# Shaping a minibinder for an HTH cro/C1-type domain

The target is a bacterial HTH cro/C1-type domain-containing protein.

Target sequence: MSKPEQDKLRKQFTRKLAIHLRSVREEKGLTQEDLAFKAGINTAYYSHLERGVYSPTMFVIWKIAEALKIDLENFMKGFDY

Starting minibinder, 67 residues: METKSEEKEKLFKLLREALRAFRNGDEEELEEVKEEIREMGESPFTDFFVDFVDFLIPLVRRRRRRR

This is the structural model for those sequences.
């Protein structure tokens, strides 16, 4: 797989993950600030995650899932990749 | 190469195994899970899981050394 093709797949992955994060947060009725605070992460950083600007690690996702009181496995199962 | 649905199902099972191994302090099982994910091939999705297992392994190692 070429480098441009790999970059396209990574951007798609990042965008779909950002959409999933936003969807789950909104379903729980939380603001970005509320969720970032509960997860112990910077609010501006969280905002960039939902915009697809940064690719989070699974550890960051795990902290977010714990803040939402959702098992990490169940959070990832809902991800439409 | 597996389909996306089969890849996702296998990765979610491996994630469950990794989290169980982490809670149990089982470094050897974590290494086995990592190898199983790598055998599925490389993609942004599988890389995401491999990076997580690589994050967990040193944490188990440190906890065992503290005793």

Every structure and binding outcome described here was predicted by computation, not measured.

## 1. L15→M

L15, in the binder's first helix, packed against target L72. With methionine in its place, the design ranked worse, and the starting sequence remained the running best.

M15 lay against target E73 instead, and binder F48 lost touch with target L17. The flexible methionine probably filled this hydrophobic spot less snugly than branched leucine.

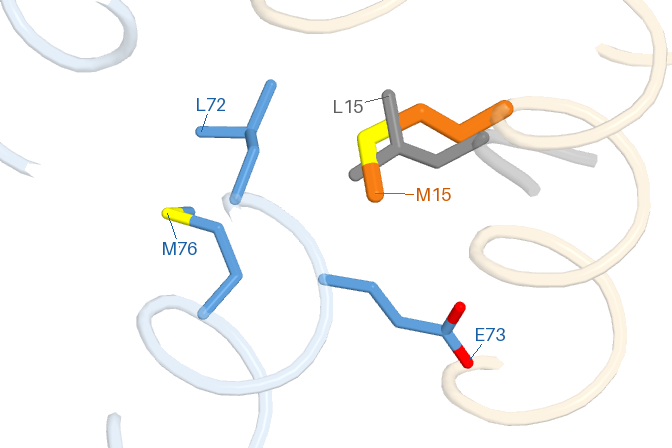
L15→M beside target L72, E73 and M76, with the old side chain in gray, the new one in orange and target residues in blue. Throughout, dashed lines are the polar contacts of just the one model drawn; some don't hold up in repeat predictions, and the text doesn't count them.

## 2. P44→D

P44, in the binder's third helix, rested on target L9, R10 and F13. Computed binding went down with aspartate, so proline stayed.

D44 hydrogen-bonded to the backbone of target R10 and still touched F13, but no longer packed on L9 or R10. The polar contact apparently could not repay the loss of proline's nonpolar surface.

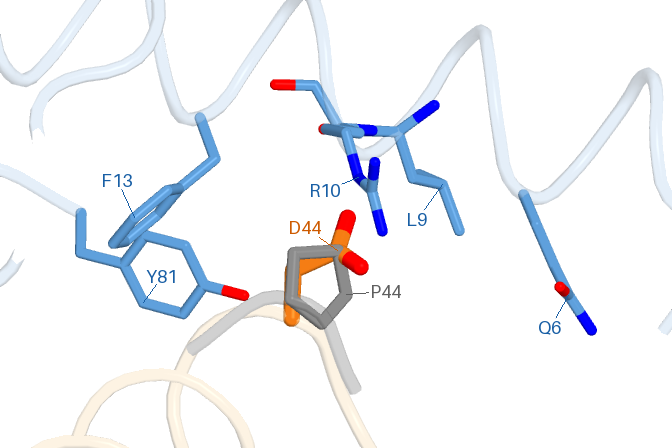
P44→D with target Q6, L9, R10, F13 and Y81.

## 3. L19→V and F48→M

In the first helix, L19 touched target W62. In the third, F48 reached target F13, L17, T57, M58 and M76. The double mutant was predicted to bind more weakly and was dropped.

V19 still met W62, whereas M48 held only F13 and M58, and binder P44 slipped off target F13. Losing the broad ring at 48 was a plausible cause, though this step could not separate the mutations.

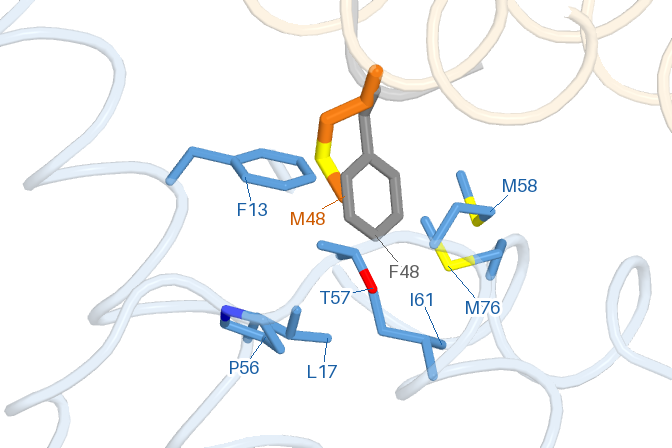
F48→M among target F13, L17, P56, T57, M58, I61 and M76.

## 4. F49→W

F49, in the third helix, lay against target M58. Tryptophan here was computed to be unfavorable and was not kept.

W49 reached target M76 as well as M58, but binder K8 lost its hydrogen bond to the backbone of target F79. The bulky indole may have nudged the first helix away, gaining a local contact at a cost elsewhere.

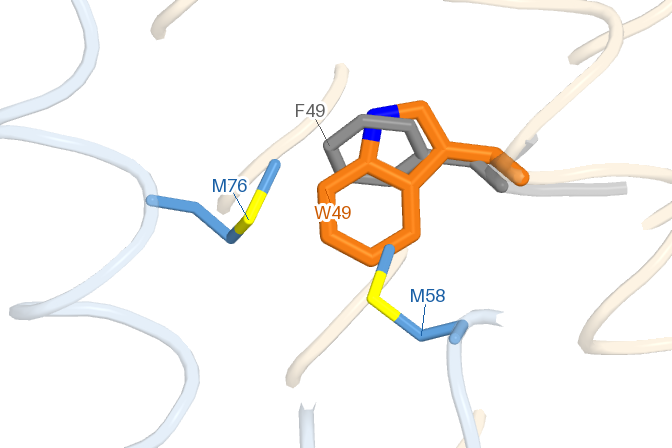
F49→W next to target M58 and M76.

## 5. F12→V

F12, in the first helix, packed on target M76 and K77. Predicted affinity was higher with valine, and this design became the running best.

V12 kept those partners and added target E73. Binder K8 gained a hydrogen bond to the backbone of target K77, and binder F49 reached target M76. Binder R16 lost its salt bridge to target E73 but escaped the like charge of K77, while binder K4 approached the like charge of target K16. A smaller side chain probably let the helix settle more comfortably against the target.

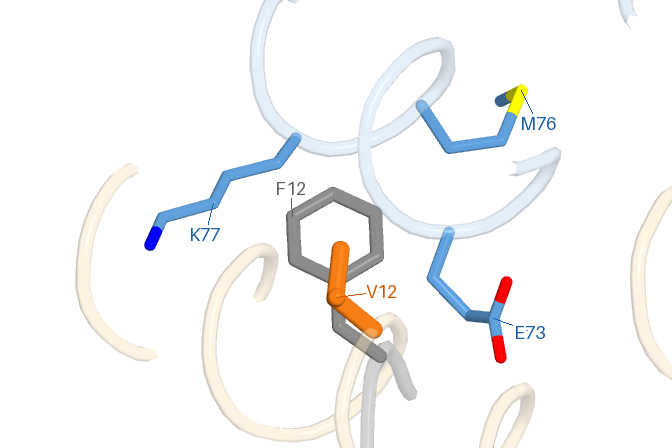
F12→V with target E73, M76 and K77.

## 6. F45→L

F45, in the third helix, sat among the target's aromatic F13, F79 and Y81. The leucine variant ranked better and was carried forward.

L45 touched the same residues, so the contacts did not explain the gain. Leucine may simply have fitted between the rings more easily.

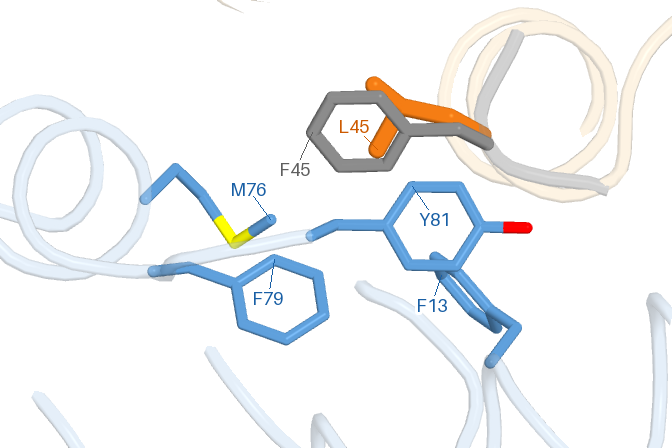
F45→L beside target F13, M76, F79 and Y81.

## 7. L19→Q and F52→A

L19 now contacted target W62 and L72, while F52, in the third helix, packed against target M58, F59, W62 and L72. Computed binding went down sharply, and both mutations were discarded.

Q19 only grazed L72, and A52 retained just M58. Binder F22 also left target W62, and binder L15 left target E73, although binder R16 regained its salt bridge there. Together, the mutations stripped the hydrophobic cover from W62, which likely outweighed the recovered charge pair.

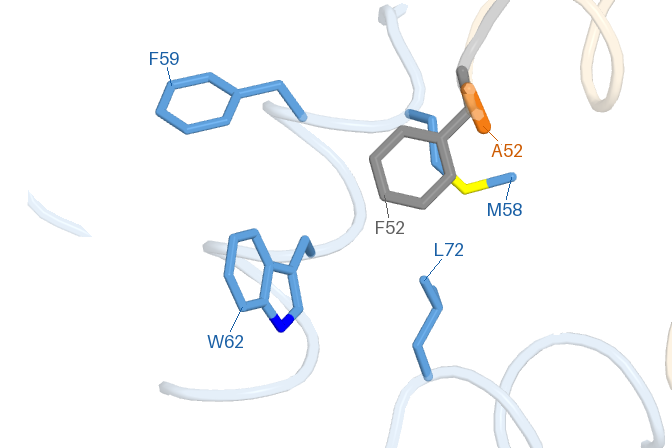
F52→A facing target M58, F59, W62 and L72.

## 8. L15→I and F55→L

L15 by now touched target L72, E73 and M76, and F55, in the third helix, lay on target F59. This pair ranked far worse, leaving the running best unchanged.

I15 lost M76, while L55 stayed on F59. Binder K8 and R16 gained packing on target K77 and E73, respectively. These modest shifts hardly explained so large a drop. Isoleucine's branching near the backbone or the missing ring at 55 could each have contributed.

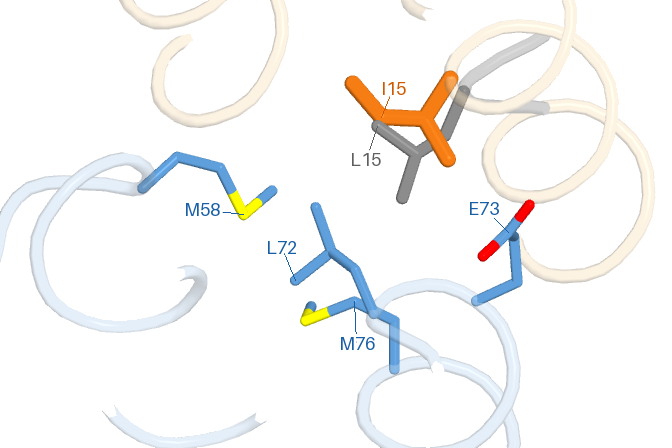
L15→I with target M58, L72, E73 and M76.

## 9. R16→K and F49→Y

R16, in the first helix, only brushed target E73, and F49 packed on target M58 and M76. The variant was predicted to bind more tightly and became the running best with both mutations.

K16 packed against E73, Y49 kept both methionines, and binder L15 gained target M58. Lysine may have nestled more easily beside the glutamate, and tyrosine preserved a ring without tryptophan's bulk. Neither mutation could be credited alone.

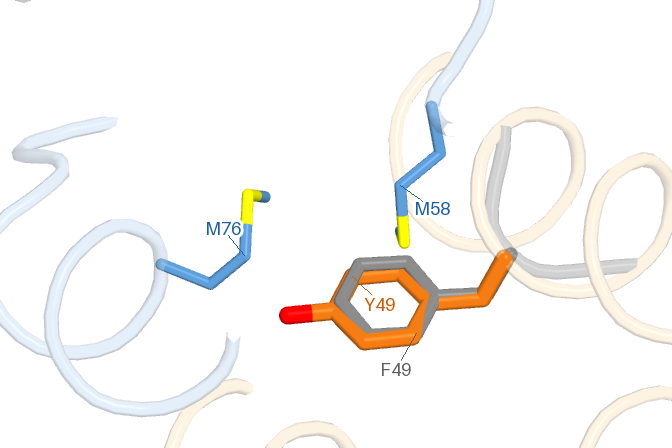
F49→Y against target M58 and M76.

## 10. F48→M

F48 still spanned target F13, L17, T57, M58 and M76. Methionine, this time on its own, lowered predicted affinity and was rejected.

M48 kept F13 and M58 and found target I61, but gave up L17, T57 and M76. Binder L15 also lost target M58. This isolated a cost suspected in step 3: a narrow chain apparently could not cover the hollow as a flat ring did.

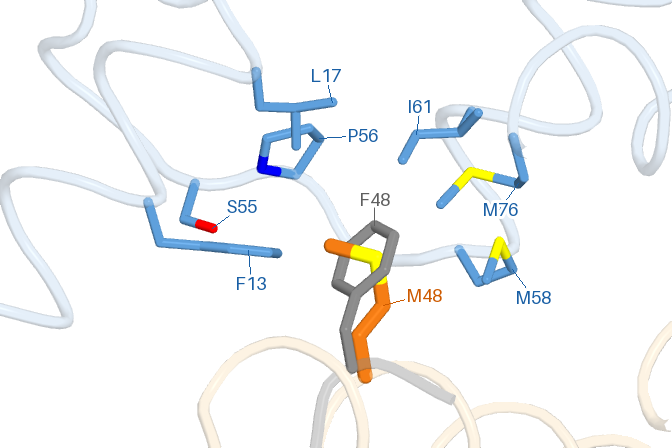
F48→M among target F13, L17, S55, P56, M58, I61 and M76.

## 11. V12→L

V12 lay against target E73, M76 and K77. Leucine ranked about the same, so valine was retained.

L12 kept M76 and K77 but not E73. Binder L15 lost target M76, and binder L45 lost target F79, without a clear penalty. The position seemed to accept either aliphatic side chain, both smaller than the original phenylalanine.

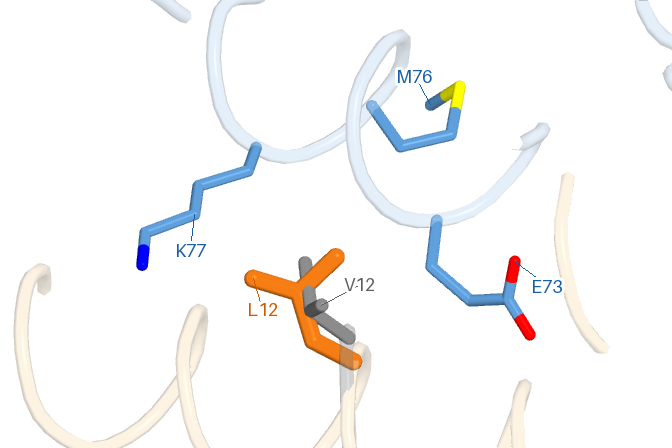
V12→L with target E73, M76 and K77.

## 12. K16→Y and F52→I

K16 packed on target E73, and F52 on target M58, F59, W62 and L72. The combination was computed to be unfavorable, and neither mutation was kept.

Y16 stayed on E73, but I52 reached only M58, and binder L15 lost M58. Binder L19, F48 and L56 picked up target E73, I61 and W62, respectively. These scattered gains probably failed to replace the ring at 52, although tyrosine's share was unknown.

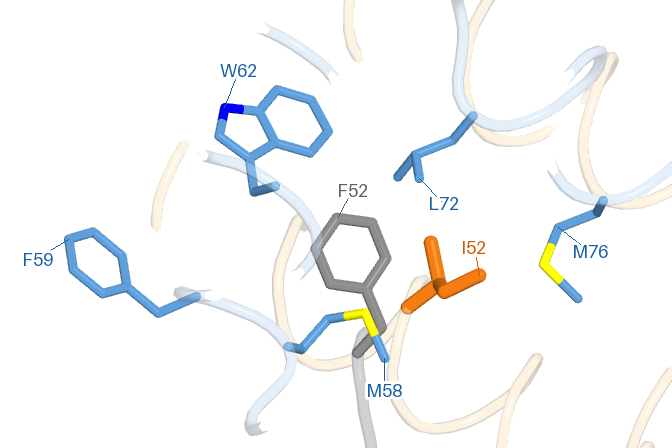
F52→I beside target M58, F59, W62, L72 and M76.

## 13. E29→K

E29, in the binder's second helix, had no lasting contact with the target. Reversing its charge left computed binding essentially unchanged, and glutamate stayed.

K29 made no stable contact either, so the site was presumably too remote for its charge to matter.

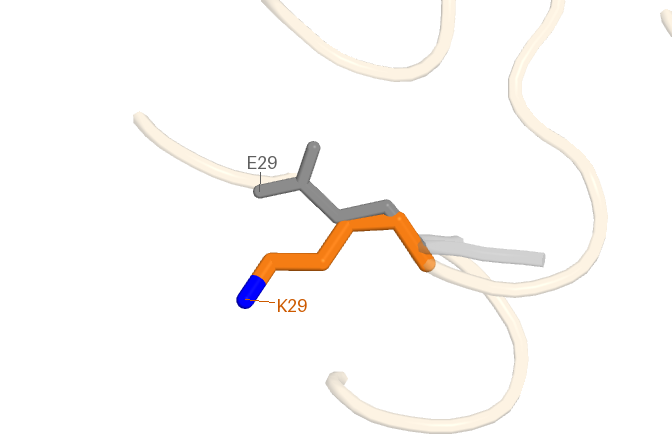
E29→K, with no target residue near enough to be drawn.

## 14. F52→W

F52 occupied the patch formed by target M58, F59, W62 and L72. With tryptophan, the design ranked far worse and was set aside.

The variant could not be placed on the target with confidence, so its contacts were unknown. One possible explanation is that the site had room for a phenyl ring but not an indole.

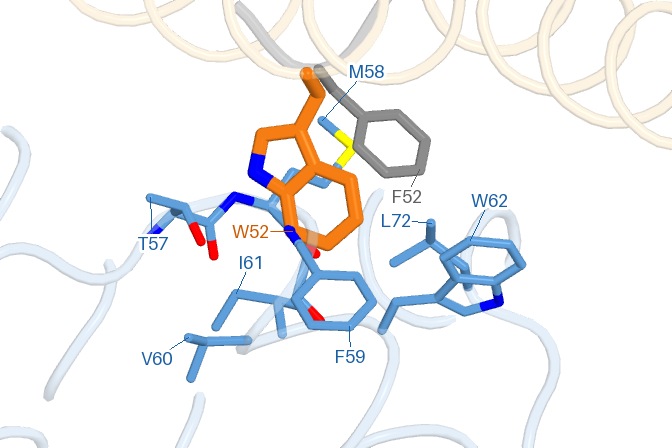
F52→W, laid onto the earlier design's pose, with target T57, M58, F59, V60, I61, W62 and L72.

## 15. K8→V and Y49→M

K8, in the first helix, hydrogen-bonded to the backbone of target K77 and F79 and packed on K77. Y49 covered target M58 and M76. Predicted affinity was much lower for the pair, which was not carried forward.

V8 made only glancing contacts, and M49 scarcely reached M58. Binder L15, F48 and F52 lost target M58, M76 and F59, respectively, while binder K4 gained target Y81. Valine's side chain cannot donate hydrogen bonds and methionine lacks a ring, so either change could have loosened the interface.

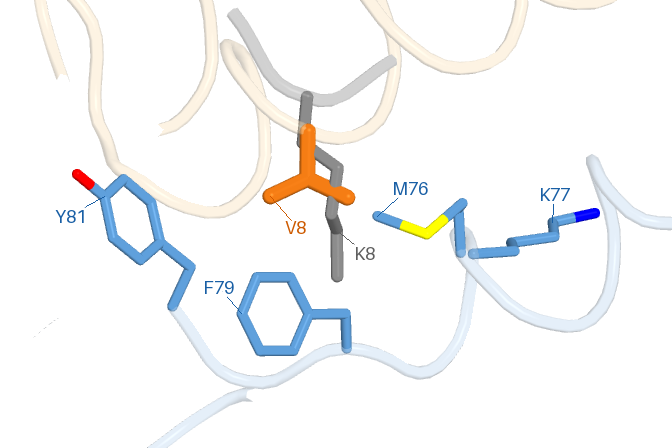
K8→V near target M76, K77, F79 and Y81.

## 16. F52→N

F52 again began against target M58, F59, W62 and L72. The asparagine variant was predicted to bind far more weakly, so phenylalanine remained.

N52 packed on target T57 and M58 and hydrogen-bonded to the M58 backbone, abandoning F59, W62 and L72. Binder K16 gained a salt bridge to target E73, and binder P44 traded target R10 for Y81. Binder V12 and L15 lost target K77 and M76, respectively. Polar gains again seemed a poor exchange for a well-fitted hydrophobic ring.

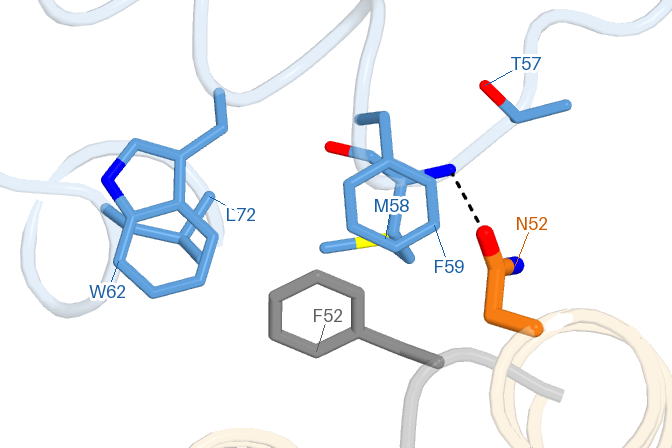
F52→N with target T57, M58, F59, W62 and L72.

## 17. R38→Q and F48→M

R38, in the second helix, made no persistent target contact, while F48 bridged target F13, L17, T57, M58 and M76. Computed binding went down, and the running best stood.

Q38 also stayed clear of the target. M48 touched target F13, M58 and I61, and binder L15 lost M58, just as in step 10. The methionine was therefore the likely cause.

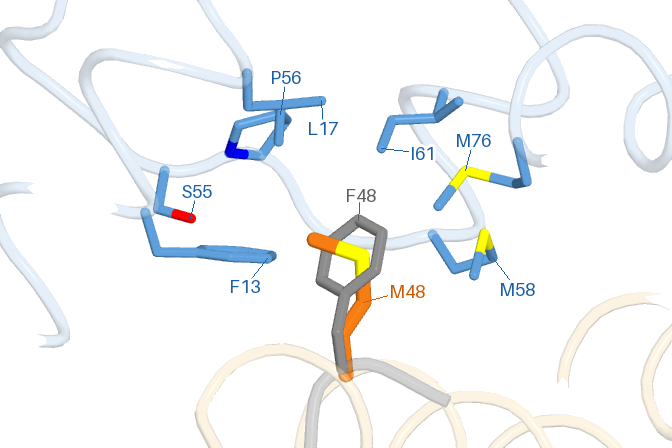
F48→M surrounded by target F13, L17, S55, P56, M58, I61 and M76.

## 18. E9→K

E9 sat in the first helix without consistently touching the target. The lysine variant ranked about level with the running best and was not adopted.

K9 formed no lasting contact either, suggesting that charge mattered little here.

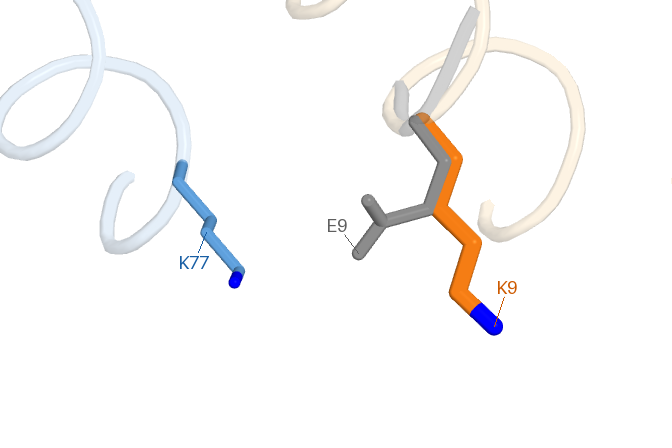
E9→K with target K77.

## What this target wants from a binder

The overall best design came from step 9 and carried F12→V, R16→K, F45→L and F49→Y. It ranked far better than the start, and its interface was predicted with confidence.

Final sequence: METKSEEKEKLVKLLKEALRAFRNGDEEELEEVKEEIREMGESPLTDFYVDFVDFLIPLVRRRRRRR

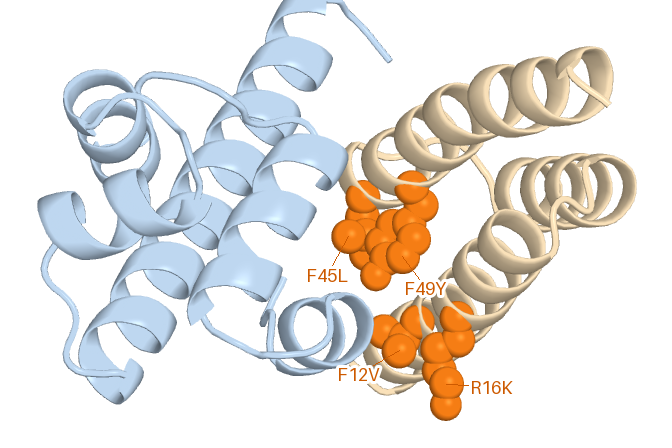
The final complex, with the target in pale blue, the binder in pale orange and side chains that differ from the start as orange spheres.

The predictions favor a largely hydrophobic face, built from the binder's first and third helices, in which fit matters more than bulk. Phenylalanine is preferred at 48, across target F13, L17, T57, M58 and M76, and at 52, against target M58, F59, W62 and L72. Position 49 suits phenylalanine or tyrosine over the target's methionines. Aliphatic residues are favored at 12 (valine or leucine, by target M76 and K77) and at 45 (leucine, among the target's rings). Leucine at 15 and proline at 44 are best kept.

Other preferences are less certain. Binder K8 bonds to the target backbone, K16 lies on target E73, L19 covers target W62 and F55 meets target F59, but each was changed only alongside another mutation. Binder F22, on target W62, and D47, salt-bridged to target R10, were never varied.

The predictions argue against tryptophan at 49 or 52, methionine at 15 or 48, shrinking 52, and trading nonpolar packing for a hydrogen bond at 44 or 52. Charge reversals at 9 and 29, outside the interface, offered no computed benefit.